Designing a nanobody against a DUF659 domain-containing protein from Iris pallida

Target, DUF659 domain-containing protein: MGVRKNLYWTPCAAHCIDLMLKDIANDPSIKSLIQKSQELTCFIYNHGWALSLMRTETRNGELVRPAITRFATNFLALDSIITHQDDLKRMKNTRGWAENYMKLNRKDREKANVVVGLIDSQTYWRDIAGVTAIFGPLVKVLRMVDSDDKAEMGHLYEAMAEPNL
Starting nanobody, with residues in both chains numbered sequentially: EVQLVESGGGTVQPGGSLRLSCEVSGTIGRIQNRGWDRQAPGKQRELVATIIGERTIAYADSVKGRFAISRDKDKNTVYLEMNNLKPEDTAVYYCDVILLDPRTAEVRSSWGQGTQVTVSS

Structure prediction before any mutation:
């Protein structure tokens, strides 16, 4: 029952990762990218037809929804979006998308136009790729910390010690 | 500066046909969507036909089978073929485009001033 070294290290490591992500997320261009990604995921998850089309193209995959108060979650959201880049491109090109688009009111069609514009923007995908490449090692470590299991704490300790982070 | 000019409206008898054209001119980004809205007197504006991207077309239920939207890729022109016209189709028809700046991912909506279609005996 001694004090567990991994337990003390794990809370500090997660806090340090969150602080690093918050510092970088304060950059205006990164804030803009996260905000665009929030708009994309918000639209998909708030419209059942869009959510259904997304799940069809991703073969029952899910996107991580950005959270306003959790900057680490926002980077996980960016990673989930770029993982499904081709699936999202197929989703917007379906007849189901076009038919449901016709049924939207004007305000929701404007939101759908923004979503399709992001999916069709080379700049959006380049920016996500850049951010996720920089923070990919940190995102991997954060996924390990998401578990309360003691074995997961051991993995976090090793990931923090790896020279390639 | 994007400008849209609708033409081809007019008065026809029920069962008649009209072809609307919309010329898109000026400095523009990539056209993401092309569509036609209409607004009848005292009613809300409604989308009647759209082309999303290059080839994906959808219609409002009220015009399916009667209207056909198309485009000329070389001239940035959008057409609406309207067949078997009914008095309910009487409205001002607006061309509408969604423009994408592929560098910034910003979209803009743009509309013309409209062309009147009147279906009466």
């Amino acid at each position: 029952m001694g004090v567990r070294k991994n337990l003390y290290w794990t809370p500090c490591a997660a806090h340090c990762i969150d602080l690093m992500l918050k510092d970088i997320a304060n950059d205006p261009s990164i804030k803009s990218l996260i905000q665009k990604s929030q708009e994309l995921t918000c639209f998909i998850y708030n419209h059942g037809w869009a959510l259904s089309l997304m799940r069809t193209e991703t073969r029952n995959g899910e996107l991580v929804r950005p959270a306003i108060t959790r900057f680490a979650t926002n980077f996980l959201a960016l990673d989930s979006i770029i993982t499904h880049q081709d699936d999202l491109k197929r989703m917007k090109n379906t007849r189901g998308w076009a038919e449901n688009y016709m049924k939207l009111n004007r305000k929701d069609r404007e939101k759908a136009n923004v979503v399709v514009g992001l999916i069709d923007s080379q700049t959006y995908w380049r920016d996500i790729a850049g951010v996720t490449a920089i923070f990919g090692p940190l995102v991997k470590v954060l996924r390990m910390v998401d578990s309360d299991d003691k074995a997961e704490m051991g993995h976090l300790y090793e990931a923090m010690a790896e020279p390639n982070l | 500066e994007v400008q849209l000019v609708e033409s081809g409206g007019g008065t026809v008898q029920p069962g008649g046909s009209l072809r609307l054209s919309c010329e898109v001119s000026g400095t523009i980004g990539r056209i993401q969507n092309r569509g036609w809205d209409r607004q009848a007197p005292g009613k809300q504006r409604e989308l009647v036909a759209t082309i999303i991207g290059e080839r994906t077309i959808a219609y409002a239920d009220s015009v399916k089978g009667r209207f056909a939207i198309s485009r000329d890729k070389d001239k940035n022109t959008v057409y609406l073929e309207m067949n078997n016209l009914k008095p309910e189709d009487t409205a001002v028809y607006y061309c509408d485009v969604i423009l994408l700046d592929p560098r910034t991912a910003e979209v803009r909506s743009s509309w013309g001033q409209g062309t009147q279609v009147t279906v009466s005996s």

Every structure and every effect on binding described here was computed, not measured, and real binding may differ.

1. I98L, in CDR3, was a predicted loss for binding against the parent, the best design at that point. I98 had packed on the target's N113, and L98 still did. Both side chains are nonpolar and equal in size, differing only in branching, so the contacts did not explain the loss. The parent stayed as it was.

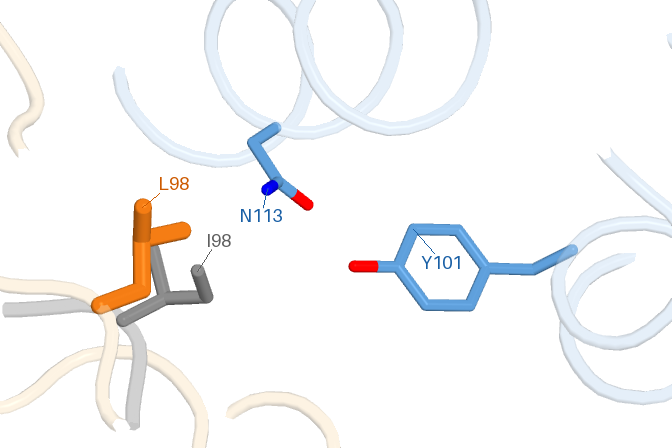
The I98L replacement in close-up, with the old side chain in gray, the new one in orange and the target's Y101 and N113 in blue. In every panel, a dashed line is a polar contact in that particular model; only those that persist from model to model count as bonds in the text.

2. The T50D mutant, set against the parent, was predicted to be a much weaker binder of the target. T50, in CDR2, had packed on the target's Y101 and M102. With D50, no reliable binding arrangement was predicted at all. A likely reason is that a negative charge was poorly suited to a spot beside the nonpolar M102. The parent was kept.

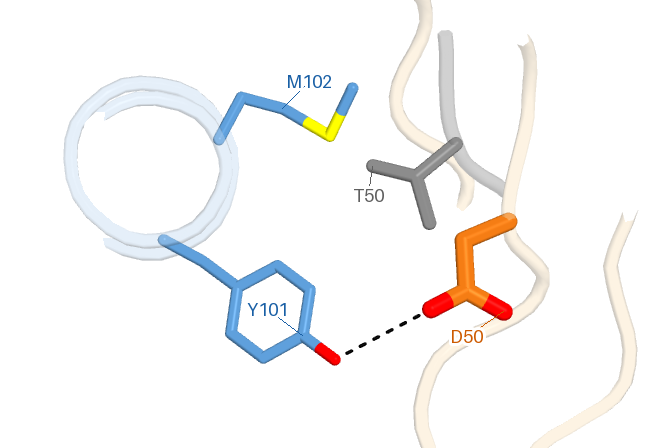
The T50D replacement in close-up, with the target's Y101 and M102.

3. T50F and I98S, made together, were predicted to weaken binding to the target. F50 still packed on the target's Y101 and M102, and S98 still touched N113. The binder's D37 and D96 each gained a salt bridge with the target's R109, but N33 lost its hydrogen bond to Y101. Serine offers less nonpolar surface than isoleucine, which may have contributed, though the pair was not separated. The parent was unchanged.

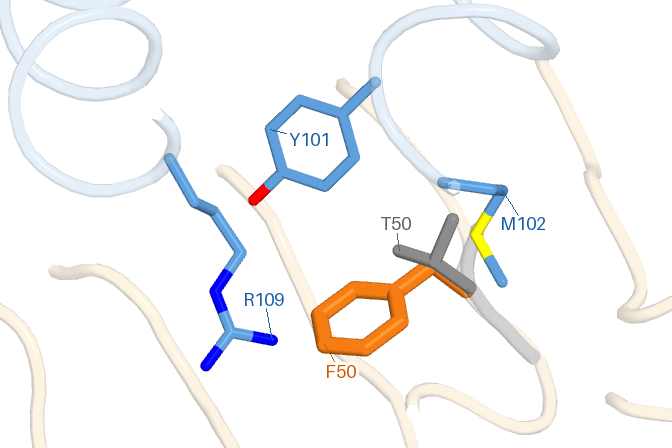
The T50F replacement in close-up, with the target's Y101, M102 and R109.

4. Due to P102E, in CDR3, the interaction was predicted to be reinforced. The backbone of P102 had hydrogen-bonded to the target's S121 and T123; the backbone of E102 kept only the bond to T123. Elsewhere, the side chain of the binder's T56 gained a hydrogen bond to the backbone of the target's N93. The new glutamate side chain had no listed contact of its own, so the cause of the gain remained unclear. This mutant became the parent.

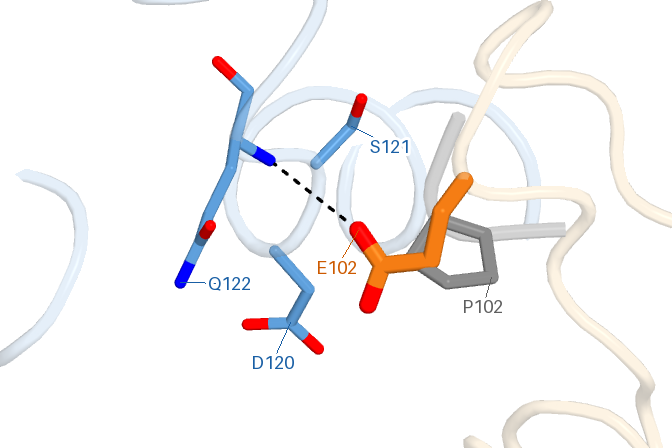
The P102E replacement in close-up, with the target's D120, S121 and Q122.

5. E106Q and V107Y, neighbors in CDR3, were together a predicted loss for binding. Residue 106 had no steady contact with the target before or after. V107 had packed on the target's N113 and V114, whereas Y107 packed on E110 and V114. N33 gained a hydrogen bond to N113, but T50 no longer packed on M102. Tyrosine's greater bulk and polarity may have suited this spot less well than compact, nonpolar valine. The parent was retained.

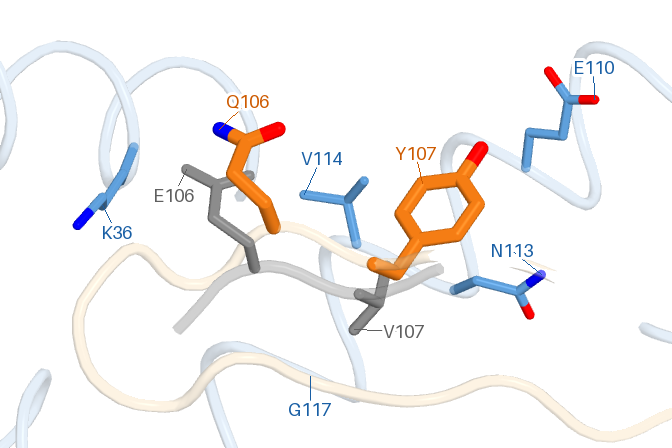
The V107Y and E106Q replacements in close-up, with the target's K36, E110, N113, V114 and G117.

6. The mutant carrying A58I and R103Y, set against the parent, was predicted to be a much weaker binder of the target, with no dependable pose. A58, in CDR2, had packed on the target's A98 and M102, while R103, in CDR3, had only grazed T123. Isoleucine is much larger than alanine and may have crowded the CDR2 contact, but the two replacements were not tested apart. The parent stayed.

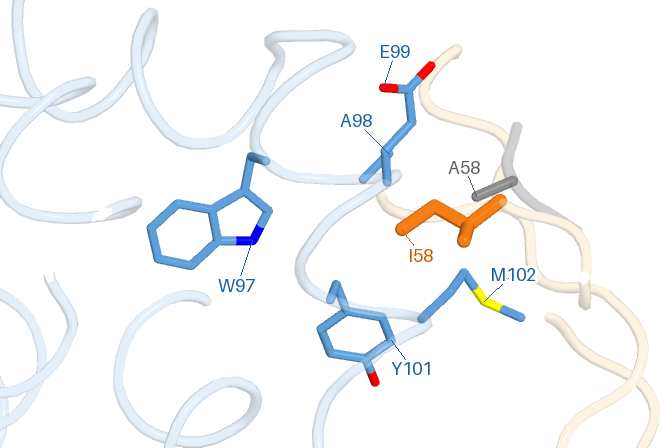
The A58I replacement laid onto the earlier design's pose, with the target's W97, A98, E99, Y101 and M102.

7. T56R and S109E were together predicted to strengthen binding to the target. R56, in CDR2, kept the side-chain hydrogen bond to the backbone of N93 and added packing on the target's R95 and A98, despite the like charge of R95. S109, in CDR3, had made no steady contact; E109 formed a salt bridge with the target's R106, though it also lay near the like-charged E110. Attraction between E109 and R106 may have helped, but neither replacement was isolated. This mutant became the new parent.

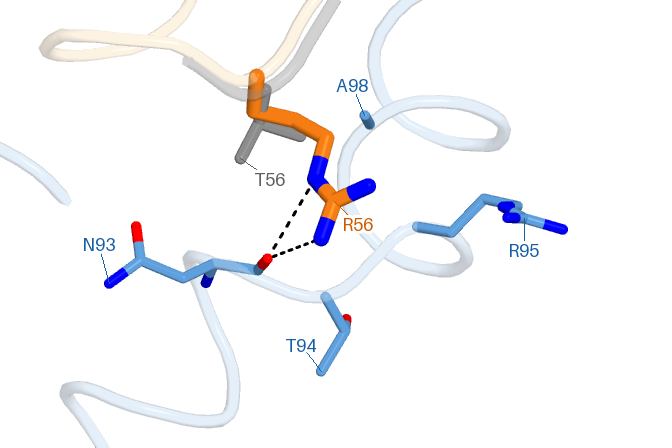
The T56R replacement in close-up, with the target's N93, T94, R95 and A98.

8. Due to R56I and E102D, the interaction was predicted to be essentially undisturbed. I56 packed on the target's N93 but lost arginine's hydrogen bond there and its packing on R95 and A98. D102 kept the backbone hydrogen bond to T123 and added hydrogen bonds to S121 and to the backbone of Q122. The polar contacts gained at 102 may have offset those lost at 56. The parent was not replaced.

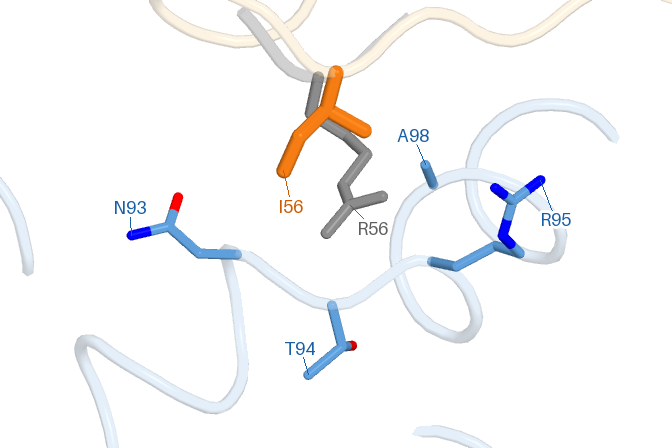
The R56I replacement in close-up, with the target's N93, T94, R95 and A98.

9. I52V in CDR2 and T104S in CDR3 were together predicted to be roughly binding-neutral. V52 packed on the target's A98 as I52 had, and the backbone of residue 104 kept its hydrogen bond to K36. L47 lost its packing on Y101, and R56 lost its packing on R95 and A98. Both replacements were conservative, swapping nonpolar for nonpolar and hydroxyl for hydroxyl, which may be why little changed. The parent carried on.

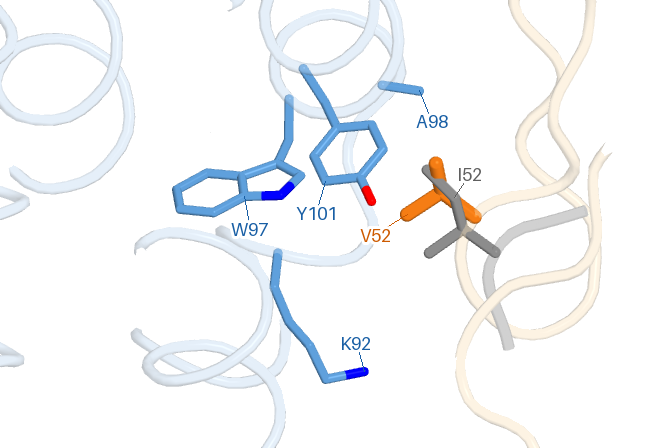
The I52V replacement in close-up, with the target's K92, W97, A98 and Y101.

10. The mutant with I98T and R103E, set against the parent, was predicted to be a weaker binder of the target. T98 still packed on the target's N113, and E103 still only skimmed T123. The binder's R45 was no longer close to the like-charged R106, yet this brought no overall benefit. Threonine is more polar than isoleucine, but I98L had also lost while staying nonpolar, so polarity could not be the whole story at 98. The parent remained.

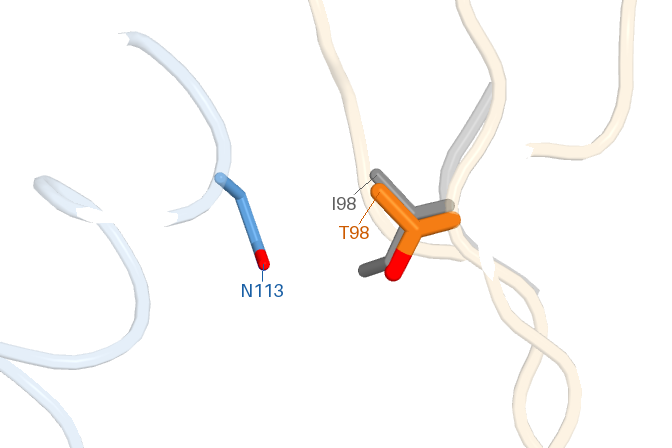
The I98T replacement in close-up, with the target's N113.

11. Y59W, I98Y and A105T were together predicted to weaken binding to the target. W59, like Y59, just brushed M102. Y98 packed on the target's E110 as well as N113, and T105 gained a hydrogen bond to K36 and packing on K36, T123 and Y124. Q32 and N33 also gained contacts, while T50 lost M102 and L100 lost D120. Overall, more contacts did not mean better predicted binding, and the contacts did not show which replacement was at fault. The parent was kept.

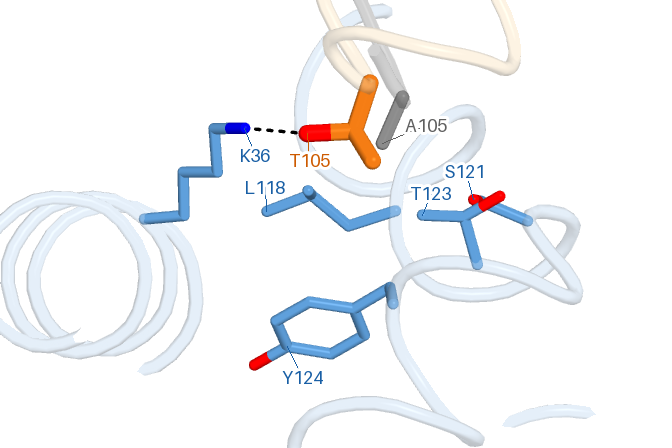
The A105T replacement in close-up, with the target's K36, L118, S121, T123 and Y124.

12. Due to R103E alone, the interaction was predicted to be left much as it was. Both R103 and E103 made only slight contact with the target's T123, which probably explains why even a reversal of charge mattered little. Since this replacement was nearly neutral by itself, the loss seen with I98T and R103E pointed toward I98T. The parent was unchanged.

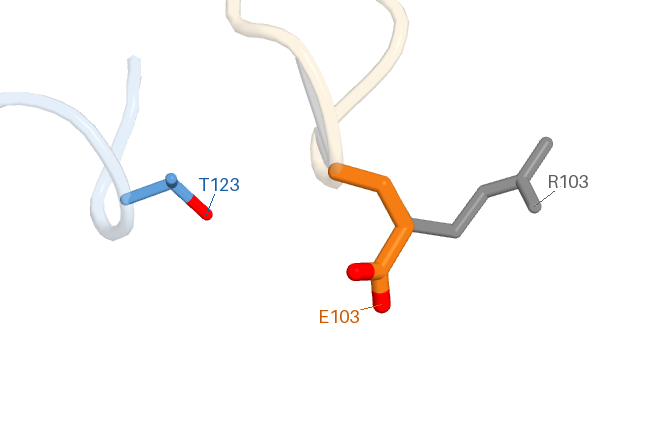
The R103E replacement in close-up, with the target's T123.

13. A105I and V107H, both in CDR3, were together a large predicted loss for binding. I105 packed on the target's K36, L118, T123 and Y124, where A105 had made only light contact. H107 kept V107's packing on N113 and V114 and added G117. Q32 gained hydrogen bonds to the backbones of N113 and G117, but T50 lost M102 and L100 lost D120. Both new side chains were bulkier, which may have strained the loop's fit. The parent was retained.

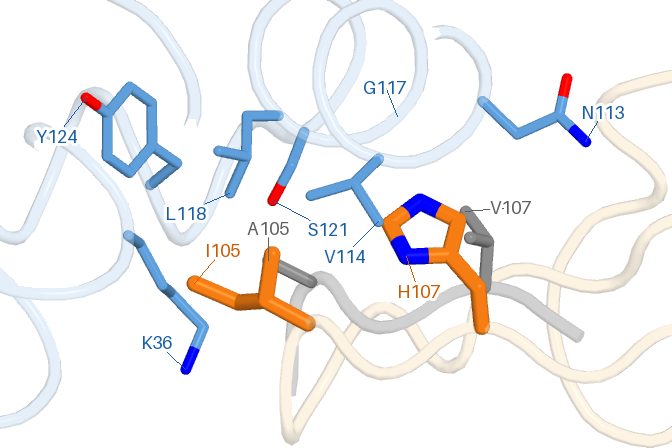
The A105I and V107H replacements in close-up, with the target's K36, N113, V114, G117, L118, S121 and Y124.

14. The mutant with N33W, Y59L and A105R, set against the parent, was predicted to be a far weaker binder of the target, and no trustworthy pose emerged. N33, in CDR1, had hydrogen-bonded to the target's Y101; Y59 had touched M102 lightly, and A105 had lain near K36. Arginine at 105 would have brought a positive charge toward the positive K36, one possible cause among the three replacements. The parent stayed.

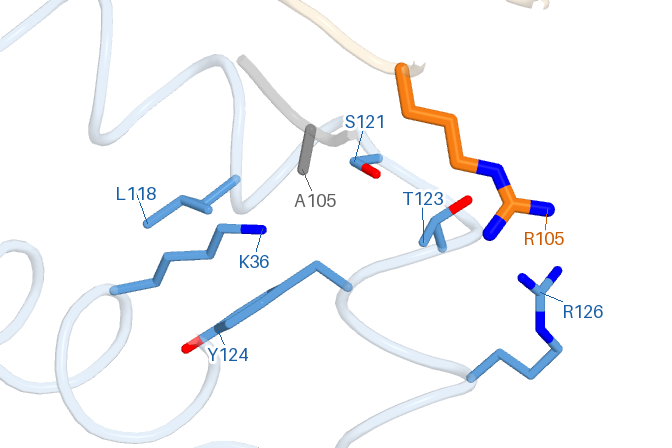
The A105R replacement laid onto the earlier design's pose, with the target's K36, L118, S121, T123, Y124 and R126.

15. R30Y, in CDR1, was predicted to leave binding to the target about the same. The side chain of R30 had hydrogen-bonded to the backbone of the target's D120; Y30 packed on D120 instead. The backbone of E102 also gained a hydrogen bond to S121. One contact with D120 probably stood in for the other. The parent was not replaced.

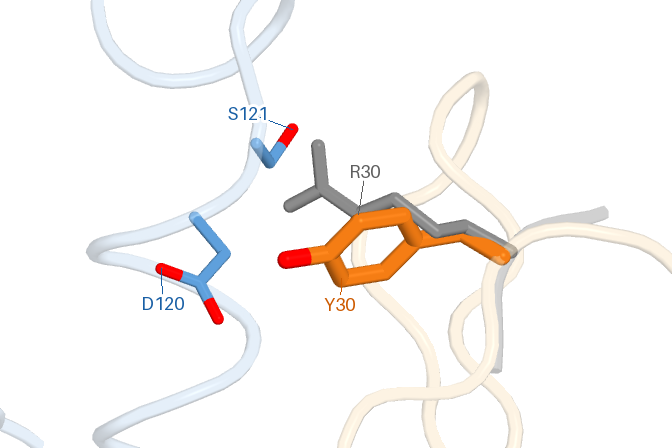
The R30Y replacement in close-up, with the target's D120 and S121.

16. Due to R56K, the interaction was predicted to be largely undisturbed. K56 kept the side-chain hydrogen bond to the backbone of N93 and the packing on A98, losing only the packing on R95. Lysine preserves arginine's positive charge and long side chain, which fits the small effect. The parent carried on.

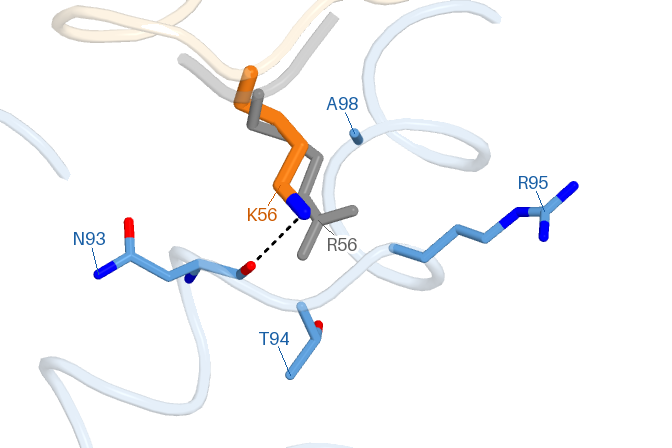
The R56K replacement in close-up, with the target's N93, T94, R95 and A98.

17. Q32I, I57P and L100F were together a predicted gain for binding. Q32, in CDR1, had packed on the target's V116; I32 packed on N113 and G117. F100, in CDR3, kept L100's packing on G117 and exchanged D120 for the nonpolar L118. P57, in CDR2, merely brushed A98. N33 gained a hydrogen bond to N113, and I52 gained packing on W97. Added nonpolar surface at 32 and 100 may have helped, but the three replacements were not separated. This mutant became the parent.

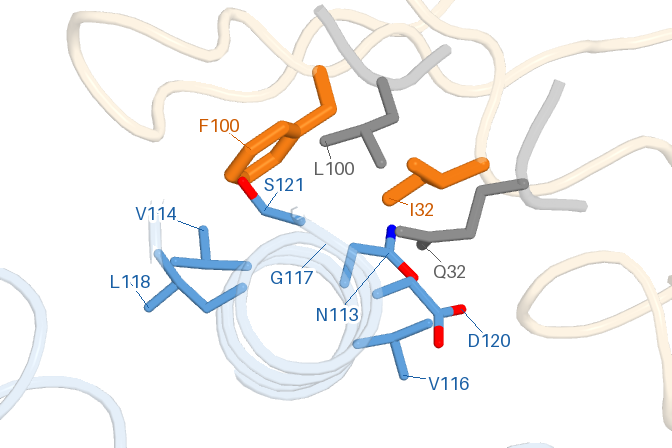
The L100F and Q32I replacements in close-up, with the target's N113, V114, V116, G117, L118, D120 and S121.

The best design overall was this last mutant, predicted to bind far better than the starting nanobody. It carried Q32I, T56R, I57P, L100F, P102E and S109E: EVQLVESGGGTVQPGGSLRLSCEVSGTIGRIINRGWDRQAPGKQRELVATIIGERRPAYADSVKGRFAISRDKDKNTVYLEMNNLKPEDTAVYYCDVILFDERTAEVRESWGQGTQVTVSS

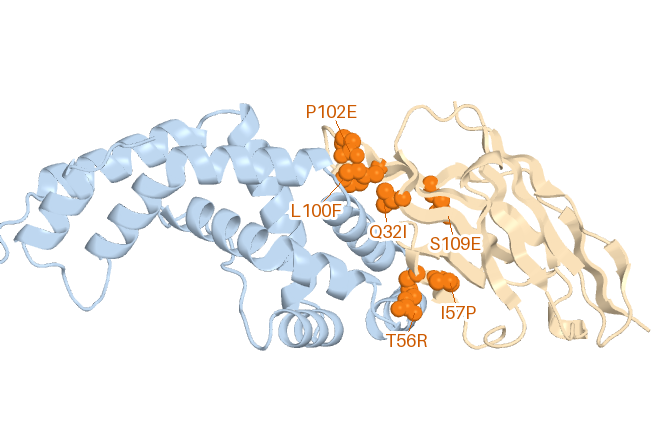
The whole final complex, with the target in pale blue, the binder in pale orange and the side chains that differ from the start as orange spheres.

What this target wants from a binder, as far as the predictions show, is a close, largely nonpolar fit with a few well-placed polar contacts. Around the target's A98, Y101 and M102, they favor T50, a nonpolar residue at 52 and probably a small one at 58; aspartate at 50 is the clearest thing to avoid. Near N113, isoleucine is favored at 98, since every mutant that changed it lost, and I98L did so alone. Valine looks best at 107, although its alternatives were tested only alongside other changes. Nonpolar side chains at 32 and 100 suit the surface around G117 and L118, with the same caution.

Among polar positions, glutamate at 102 is supported by a single replacement, and glutamate at 109 plausibly pairs with R106. N33 is worth keeping for its hydrogen bonds, and alanine at 105 is the safer choice, as larger residues there appeared only in losing combinations. Positions 30 and 56 tolerate variation, as does 103 when arginine becomes glutamate. Extra contacts alone are a poor guide: several mutants gained them and were still predicted to bind less well.